# Binding the sheet face and edge of a DUF4783 protein

A phenylalanine lies on the face of a beta sheet in the DUF4783 domain-containing protein from Sphingobacterium, with hydrophobic neighbours and charged side chains around it. This surface was the target of a 94-residue minibinder. All structures and outcomes described here were computed, and none was tested by experiment.

Target sequence: MITPNMADLNDTLLVELRTGNAKNIARFFGSNITLSILNEDGLYSKYQAEMLLQGFLSKNKPSAVKLLQKITNKTNYSYYVYQLSSNKNLFRVFIKISLSKSGQTIEEFRVEKQASK

Starting binder sequence: QNSFRSSSALAGLLLYALSFGDAEAFVKVLSNPLFDPDFDLEINDEDFDVEEVKRQFKRYVKEYSKSLSKKELKRLKKNGKKVIKKLEKAKEKQ

Predicted starting complex, target first:
């Protein structure tokens, strides 16, 4: 039994989040994407979302990123949750990826500040 | 965007509820008739405490029993047990 060879975006997203490179993440944005950064929500164009994400990553340079949980529906979507550390701040990054014939597209990108522990 | 109109949106809200320990989100997701447990769940967080989620689930069922309809409560119990089984399976595979 051979499943389709569709590369999991997790490894790519880990690398790009760790480097703080929004341009390489934005390659996977759809023409429009729901972006929420610290409760500032909106539906943005790919370019607008890239700029906003780069602003966040430049202001909050990642020192560590790790995957916390993942949900996968093989025919429809994947949802990833990462922990992003920057100085003394912890953030959780929620990324929804839709699966289609044209490939994998980020439909939602959400960043929320994690309470300190 | 918090949408309760699709199974994929409810799966995302489930991850949110688990990530932040949000009781209201947890109950809203699992009592929703559109919730579909047909997904694979992976836990990569070594500090994730499945036993705490099980304790919270029992507490939430008790706390929300008066505010949910009979159908909603039945869905909460059914779907909660399914999610807990997925969490136990995911934790064993770490």
């Amino acid at each position: 039994m051979i499943t389709p060879n569709m590369a999991d975006l997790n490894d790519t997203l880990l690398v790009e989040l760790r480097t703080g490179n929004a341009k390489n993440i934005a390659r996977f944005f759809g023409s429009n994407i729901t972006l929420s950064i610290l409760n500032e929500d909106g539906l943005y164009s790919k370019y607008q979302a890239e700029m906003l994400l780069q602003g966040f990553l430049s202001k909050n340079k990642p020192s560590a990123v790790k995957l916390l949980q993942k949900i996968t529906n093989k025919t429809n979507y994947s949802y990833y949750v990462y922990q992003l550390s920057s100085n003394k701040n912890l953030f959780r990054v929620f990324i929804k990826i839709s699966l289609s014939k044209s490939g994998q597209t980020i439909e939602e990108f959400r960043v929320e500040k994690q309470a300190s522990k | 965007q918090n949408s309760f109109r699709s199974s994929s949106a409810l799966a995302g809200l489930l991850l949110y509820a688990l990530s932040f320990g949000d009781a209201e989100a947890f109950v809203k997701v699992l009592s929703n008739p559109l919730f579909d447990p047909d997904f694979d769940l992976e836990i990569n967080d070594e500090d994730f405490d499945v036993e705490e989620v099980k304790r919270q689930f029992k507490r939430y069922v008790k706390e929300y029993s008066k505010s949910l309809s009979k159908k909603e409560l039945k869905r909460l119990k059914k779907n909660g047990k399914k999610v807990i089984k997925k969490l136990e399976k995911a934790k064993e595979k770490q």

The binder's first helix lay across the sheet, placing Tyr16, Ser19 and Phe20 against that phenylalanine, target Phe94, and Leu15 against target Ile71, Tyr79 and Val81. A binder strand and the loop after it paired with the sheet's edge through backbone hydrogen bonds to target Leu68, Lys70 and Thr72. Each design was made from, and compared with, the best one so far, called the baseline.

## The edge strand and its neighbours

Changing binder phenylalanine 48 to arginine was predicted to diminish binding sharply. This loop residue had only grazed target Gln69, and the arginine brought a positive charge close to target Arg92. Repulsion may have contributed, as may the loss of a ring that supported the binder's own fold.

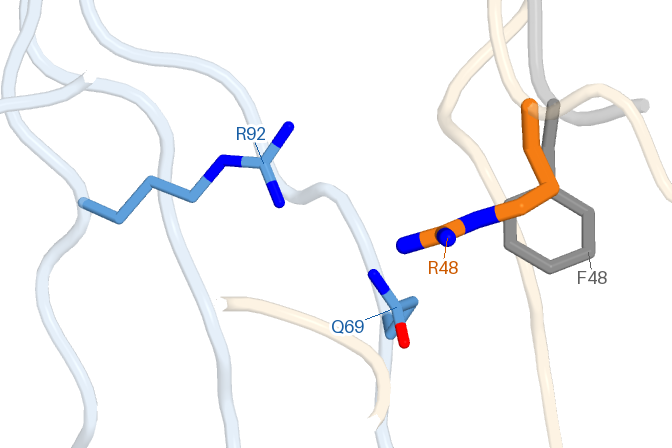
Binder phenylalanine 48 to arginine is shown beside target Gln69 and Arg92, with the old side chain gray, the new one orange and target residues blue. In every panel, a dashed line is a polar contact in that particular model; only those that persist from model to model count as bonds in the text.

Changing aspartate 40 to glutamate, in the binder's strand, was predicted to be harmless but brought no gain, so the baseline stayed. Both residues made the same hydrogen bond with target Thr72. That bond joined the two backbones, which probably explains why a longer side chain mattered little.

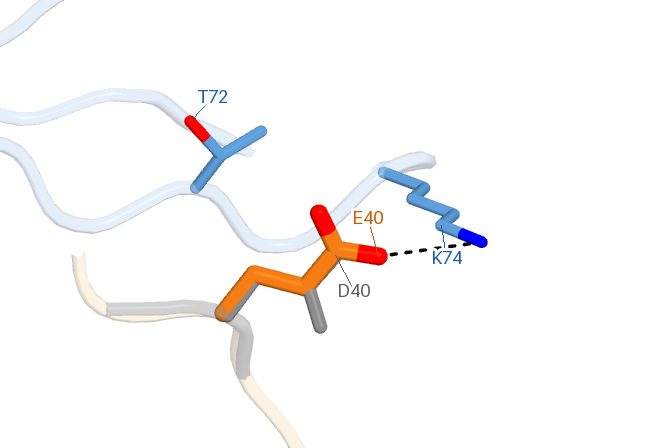
Binder aspartate 40 to glutamate is shown with target Thr72 and Lys74.

A design combining binder leucine 41 to tyrosine with asparagine 44 to aspartate ranked far lower. Leu41 had rested on target Ile71, while Asn44 had touched target Leu67 and bonded to the backbone of Leu68. The variant could not be placed reliably on the target, so its contacts offered no way to divide the blame.

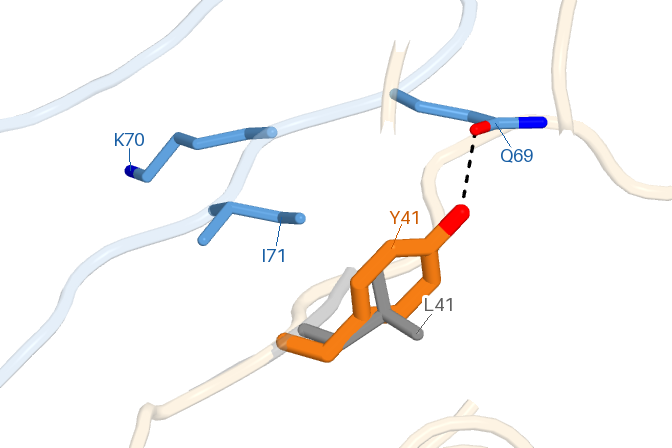
Binder leucine 41 to tyrosine is shown with target Gln69, Lys70 and Ile71.

## The helix across the sheet

Binder leucine 15 to lysine, together with aspartate 38 to threonine, was strongly disfavored by the calculation. Leu15 had covered target Ile71, Tyr79 and Val81, and loop residue Asp38 had made a backbone hydrogen bond to target Asn73. No dependable arrangement of the complex emerged. Burying a charge in a hydrophobic patch is a plausible cause, although neither change was tried alone.

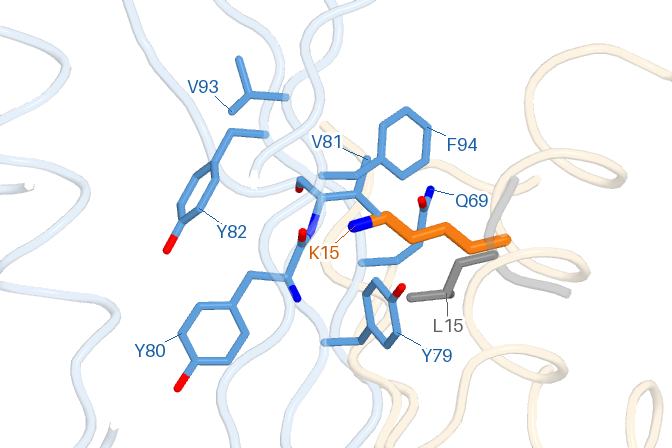
Binder leucine 15 to lysine is laid onto the earlier design's pose, near target Gln69, Tyr79, Val81 and Phe94.

Changing binder tyrosine 16 to lysine was predicted to boost binding, and this design became the baseline. The lysine kept the contact with target Phe94 and added a salt bridge to Glu108, despite lying near the positive Arg110. Lysine seems suited to this boundary because its hydrocarbon stem can lie on a ring while its tip reaches an acid. Elsewhere, binder Leu15, Ala11's neighbour a turn along the helix, gained packing, as did Ser19 and Phe20, while Ser8 and Ala11 lost contacts.

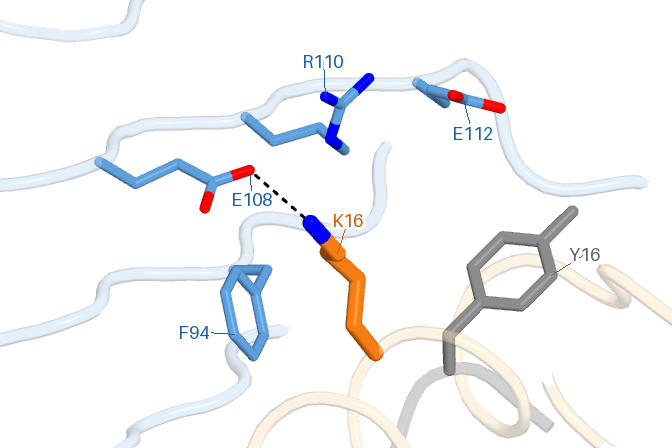
Binder tyrosine 16 to lysine is shown with target Phe94, Glu108, Arg110 and Glu112.

Binder alanine 9 to glutamate, with serine 19 to alanine, was predicted to be advantageous. Ala9 had scarcely reached target Tyr79, whereas Glu9 lay against Tyr77 and formed a salt bridge with Lys96. Binder Ala19 kept the contact with target Val81 and the backbone hydrogen bond to Arg92, and also packed against that arginine. Either change could have supplied the gain, and both joined Lys16 in the baseline.

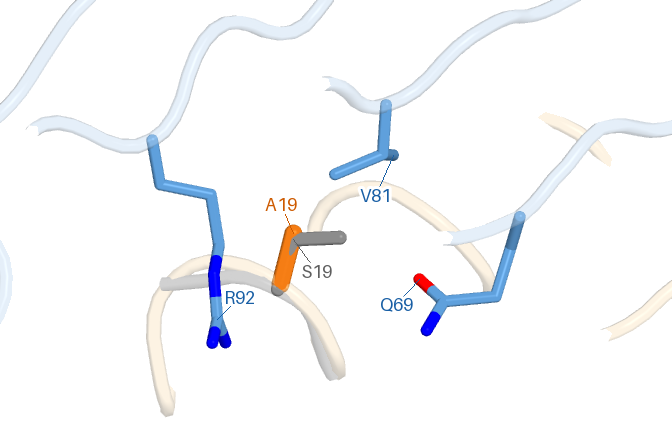
Binder serine 19 to alanine is shown with target Gln69, Val81 and Arg92.

## Side chains along the strand and loop

On its own, binder leucine 41 to tyrosine ranked lower than this baseline. The tyrosine still met target Ile71 and also reached Gln69, as did binder Phe48. The added contacts do not explain the decline, but the larger, more polar ring may have fitted less comfortably than leucine.

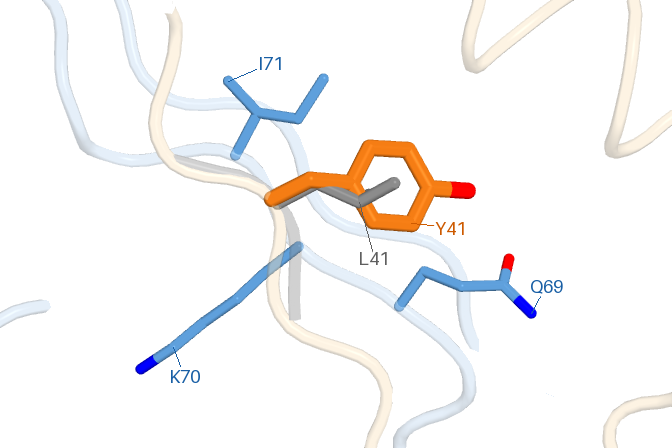
Binder leucine 41 to tyrosine is shown beside target Gln69, Lys70 and Ile71.

Changing binder aspartate 40 to threonine was predicted to be harmful. The backbone hydrogen bond with target Thr72 disappeared, leaving only faint contact with the edge. Threonine, unlike aspartate and glutamate, branches right beside the backbone, which may have disturbed the pairing.

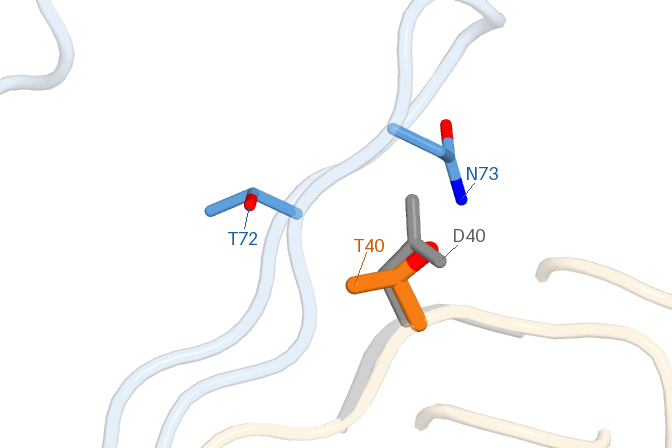
Binder aspartate 40 to threonine is shown with target Thr72 and Asn73.

Binder phenylalanine 48 to tyrosine was predicted to be very damaging. Either ring merely brushed target Gln69, but in the helix binder Glu9 lost target Tyr77 and Lys96 to Ser8. Since arginine also fared badly here, position 48 may need a nonpolar ring to hold the binder in shape, though its own target contacts gave no explanation.

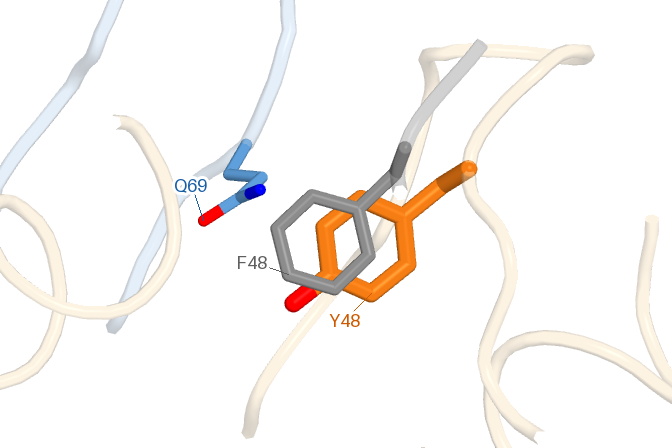
Binder phenylalanine 48 to tyrosine is shown with target Gln69.

Binder aspartate 40 to serine, paired with glutamate 42 to alanine, was predicted to be tolerated, ranking about level with the baseline without replacing it. The backbone bonds to target Thr72 and Lys70 survived. Ala42 still packed against Lys70 but could not form the glutamate's salt bridge, suggesting that this charge pair was dispensable, at least in this combination.

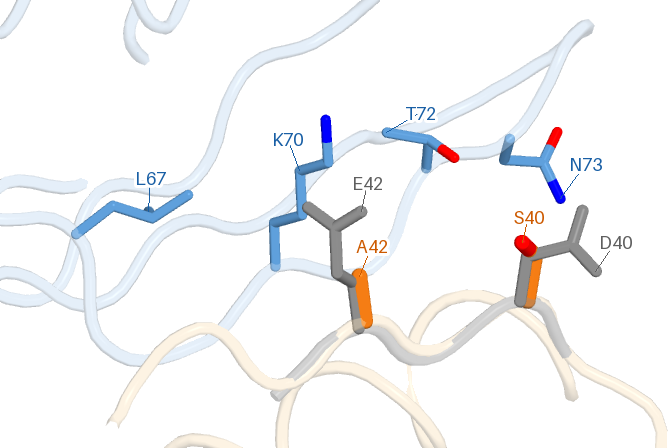
Binder glutamate 42 to alanine and aspartate 40 to serine are shown with target Leu67, Lys70, Thr72 and Asn73.

## The helix over the aromatic patch

The design with binder glycine 12 to phenylalanine and isoleucine 43 to leucine ranked far lower. Both original residues had made little contact. Phe12 now pressed on target Tyr79, Phe94 and Glu108, and Leu43, in the strand, met target Gln69. Binder Glu9 lost its hold on target Tyr77 and Lys96, while Lys16 switched from target Glu108 to Glu112.

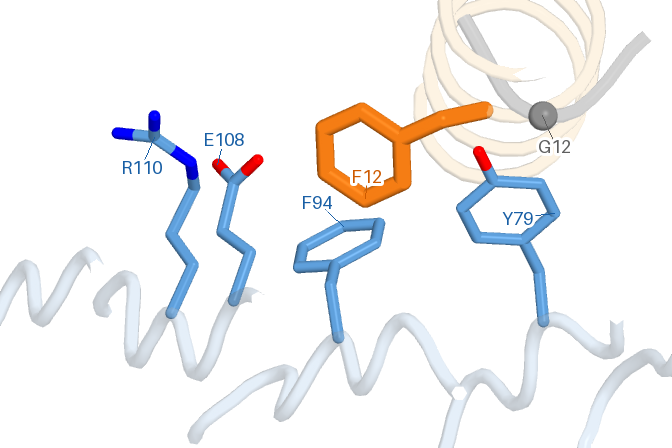
Binder glycine 12 to phenylalanine is shown with target Tyr79, Phe94, Glu108 and Arg110.

Binder glycine 12 to phenylalanine alone was predicted to diminish binding greatly, so the ring was enough to cause a large loss. It lay on target Tyr79 and Phe94, but the salt bridges from binder Glu9 and Lys16 to target Lys96 and Glu108 vanished. Glycine, having no side chain, probably let the helix settle close to the sheet.

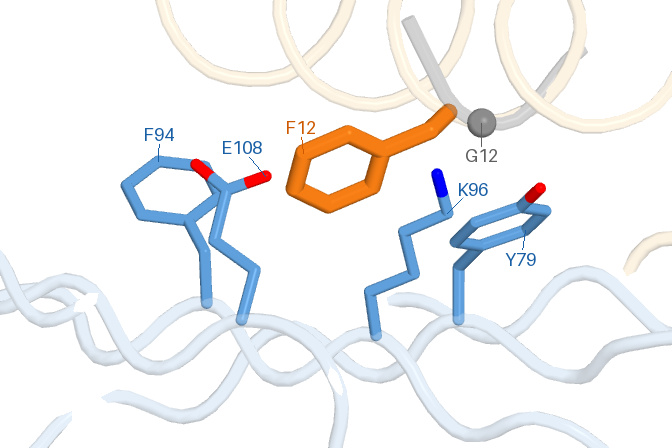
Binder glycine 12 to phenylalanine is shown with target Tyr79, Phe94, Lys96 and Glu108.

Binder alanine 11 to methionine, with glycine 12 to tyrosine, was disfavored by the calculation. Where alanine had just skimmed target Ile71, methionine packed against Ile71 and Tyr79. The tyrosine met target Tyr79, Phe94 and Arg110 and hydrogen-bonded to Glu112. Yet binder Glu9 again lost its partners, consistent with bulk at position 12 displacing the helix. Either change might explain why the loss was milder than with phenylalanine.

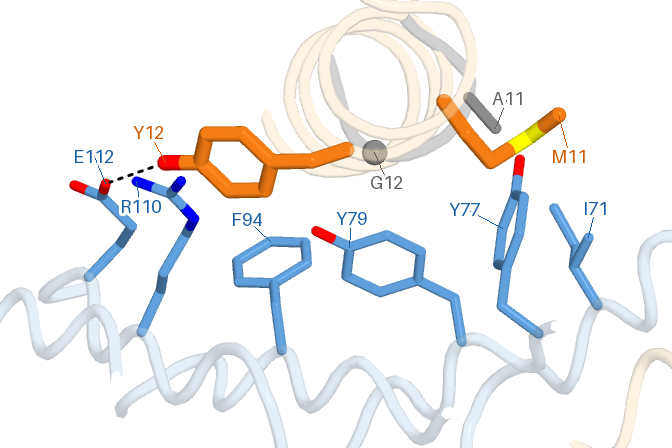
Binder glycine 12 to tyrosine and alanine 11 to methionine are shown with target Ile71, Tyr79, Phe94, Arg110 and Glu112, the old binder laid onto the new pose.

## Charged positions around the rim

Changing binder aspartate 45 to methionine was predicted to be harmful. This loop residue still touched target Leu68 but no longer bonded to its backbone. Aspartate often stabilizes turns, and it may have held the loop in the shape needed for pairing.

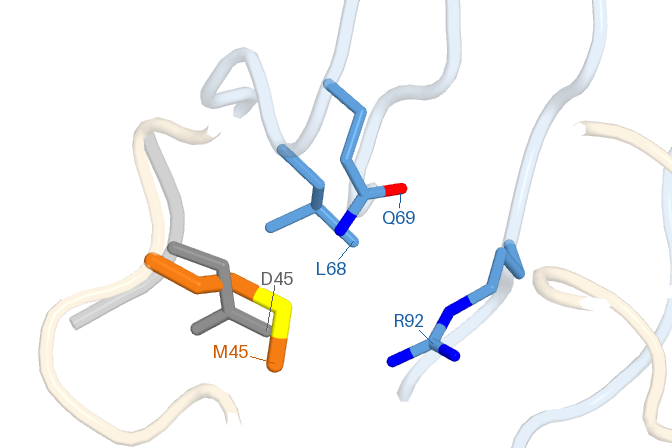
Binder aspartate 45 to methionine is shown with target Leu68, Gln69 and Arg92.

Binder lysine 16 to arginine, with phenylalanine 39 to tyrosine, ranked much lower. Arg16 stayed against target Phe94 and Arg110 but paired with Glu112 instead of Glu108. Loop residue Tyr39 kept target Ile71 and added Asn73, while binder Glu9 lost target Tyr77 and Lys96. Even conservative changes apparently could rearrange the helix contacts, although the effect of each was not isolated.

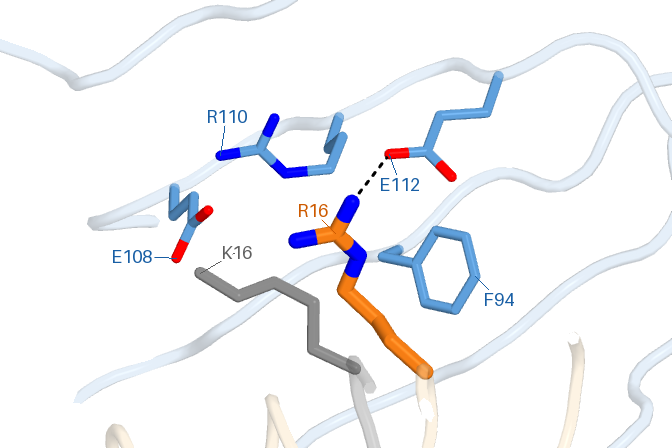
Binder lysine 16 to arginine is shown with target Phe94, Glu108, Arg110 and Glu112.

Changing binder glutamate 42 to asparagine was predicted to be severely damaging. The backbone bond and packing with target Lys70 remained, and the salt bridge was lost. The design with alanine here had lost that bridge without penalty, so the contacts do not explain this result. Asparagine's weak preference for strands is one possibility.

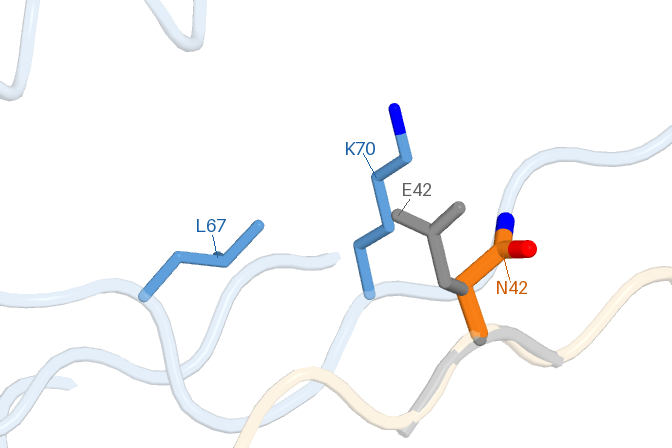
Binder glutamate 42 to asparagine is shown with target Leu67 and Lys70.

Changing binder glutamate 9 to alanine and lysine 16 to tyrosine, their starting identities, was strongly disfavored by the calculation. Ala9 hardly reached the target, and Tyr16 lay on target Phe94 with a hydrogen bond to Glu112. The salt bridges to target Lys96 and Glu108 were gone, and binder Phe20 lost target Arg110. Ala19 was still present, suggesting that the charged pair of residues together carried much of the earlier gain.

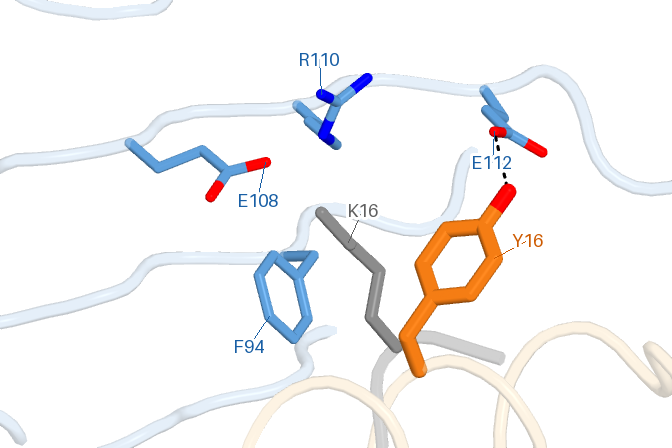
Binder lysine 16 to tyrosine is shown with target Phe94, Glu108, Arg110 and Glu112.

## The whole interface

The best design carried alanine 9 to glutamate, tyrosine 16 to lysine and serine 19 to alanine. It ranked far higher than the start, and its interface was predicted with confidence.

Final binder sequence: QNSFRSSSELAGLLLKALAFGDAEAFVKVLSNPLFDPDFDLEINDEDFDVEEVKRQFKRYVKEYSKSLSKKELKRLKKNGKKVIKKLEKAKEKQ

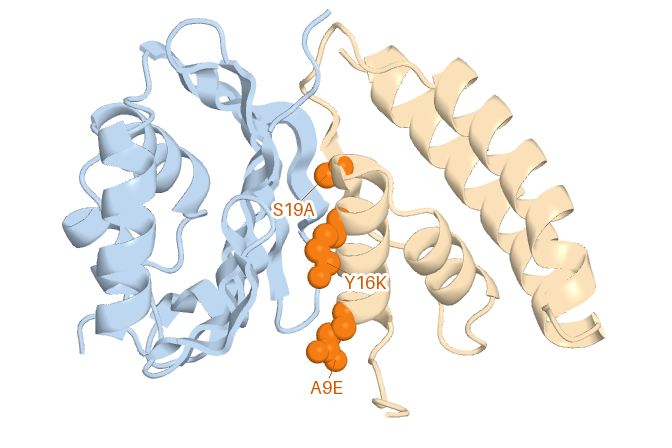
The final complex is shown with the target pale blue, the binder pale orange and the side chains that differ from the start as orange spheres.

On the sheet face, the predictions favored a close-lying helix with a nonpolar centre and complementary charges around it. Binder Leu15 covered target Ile71, Tyr79 and Val81, a small residue at 19 met target Val81 and Arg92, and Phe20 lay on target Phe94. Glutamate at binder position 9 paired with target Lys96, and lysine at 16 with target Glu108.

Along the edge, they favored intact backbone pairing from binder positions 40, 42, 44 and 45, with leucine at 41 against target Ile71, aspartate at 45 and phenylalanine at 48. They argued against aromatic bulk in place of Gly12, threonine at 40, asparagine at 42 and, less certainly, a charge at 15. Extra packing did not pay in the designs that gave up the helix's original salt bridge to target Lys96, the one made by Glu9.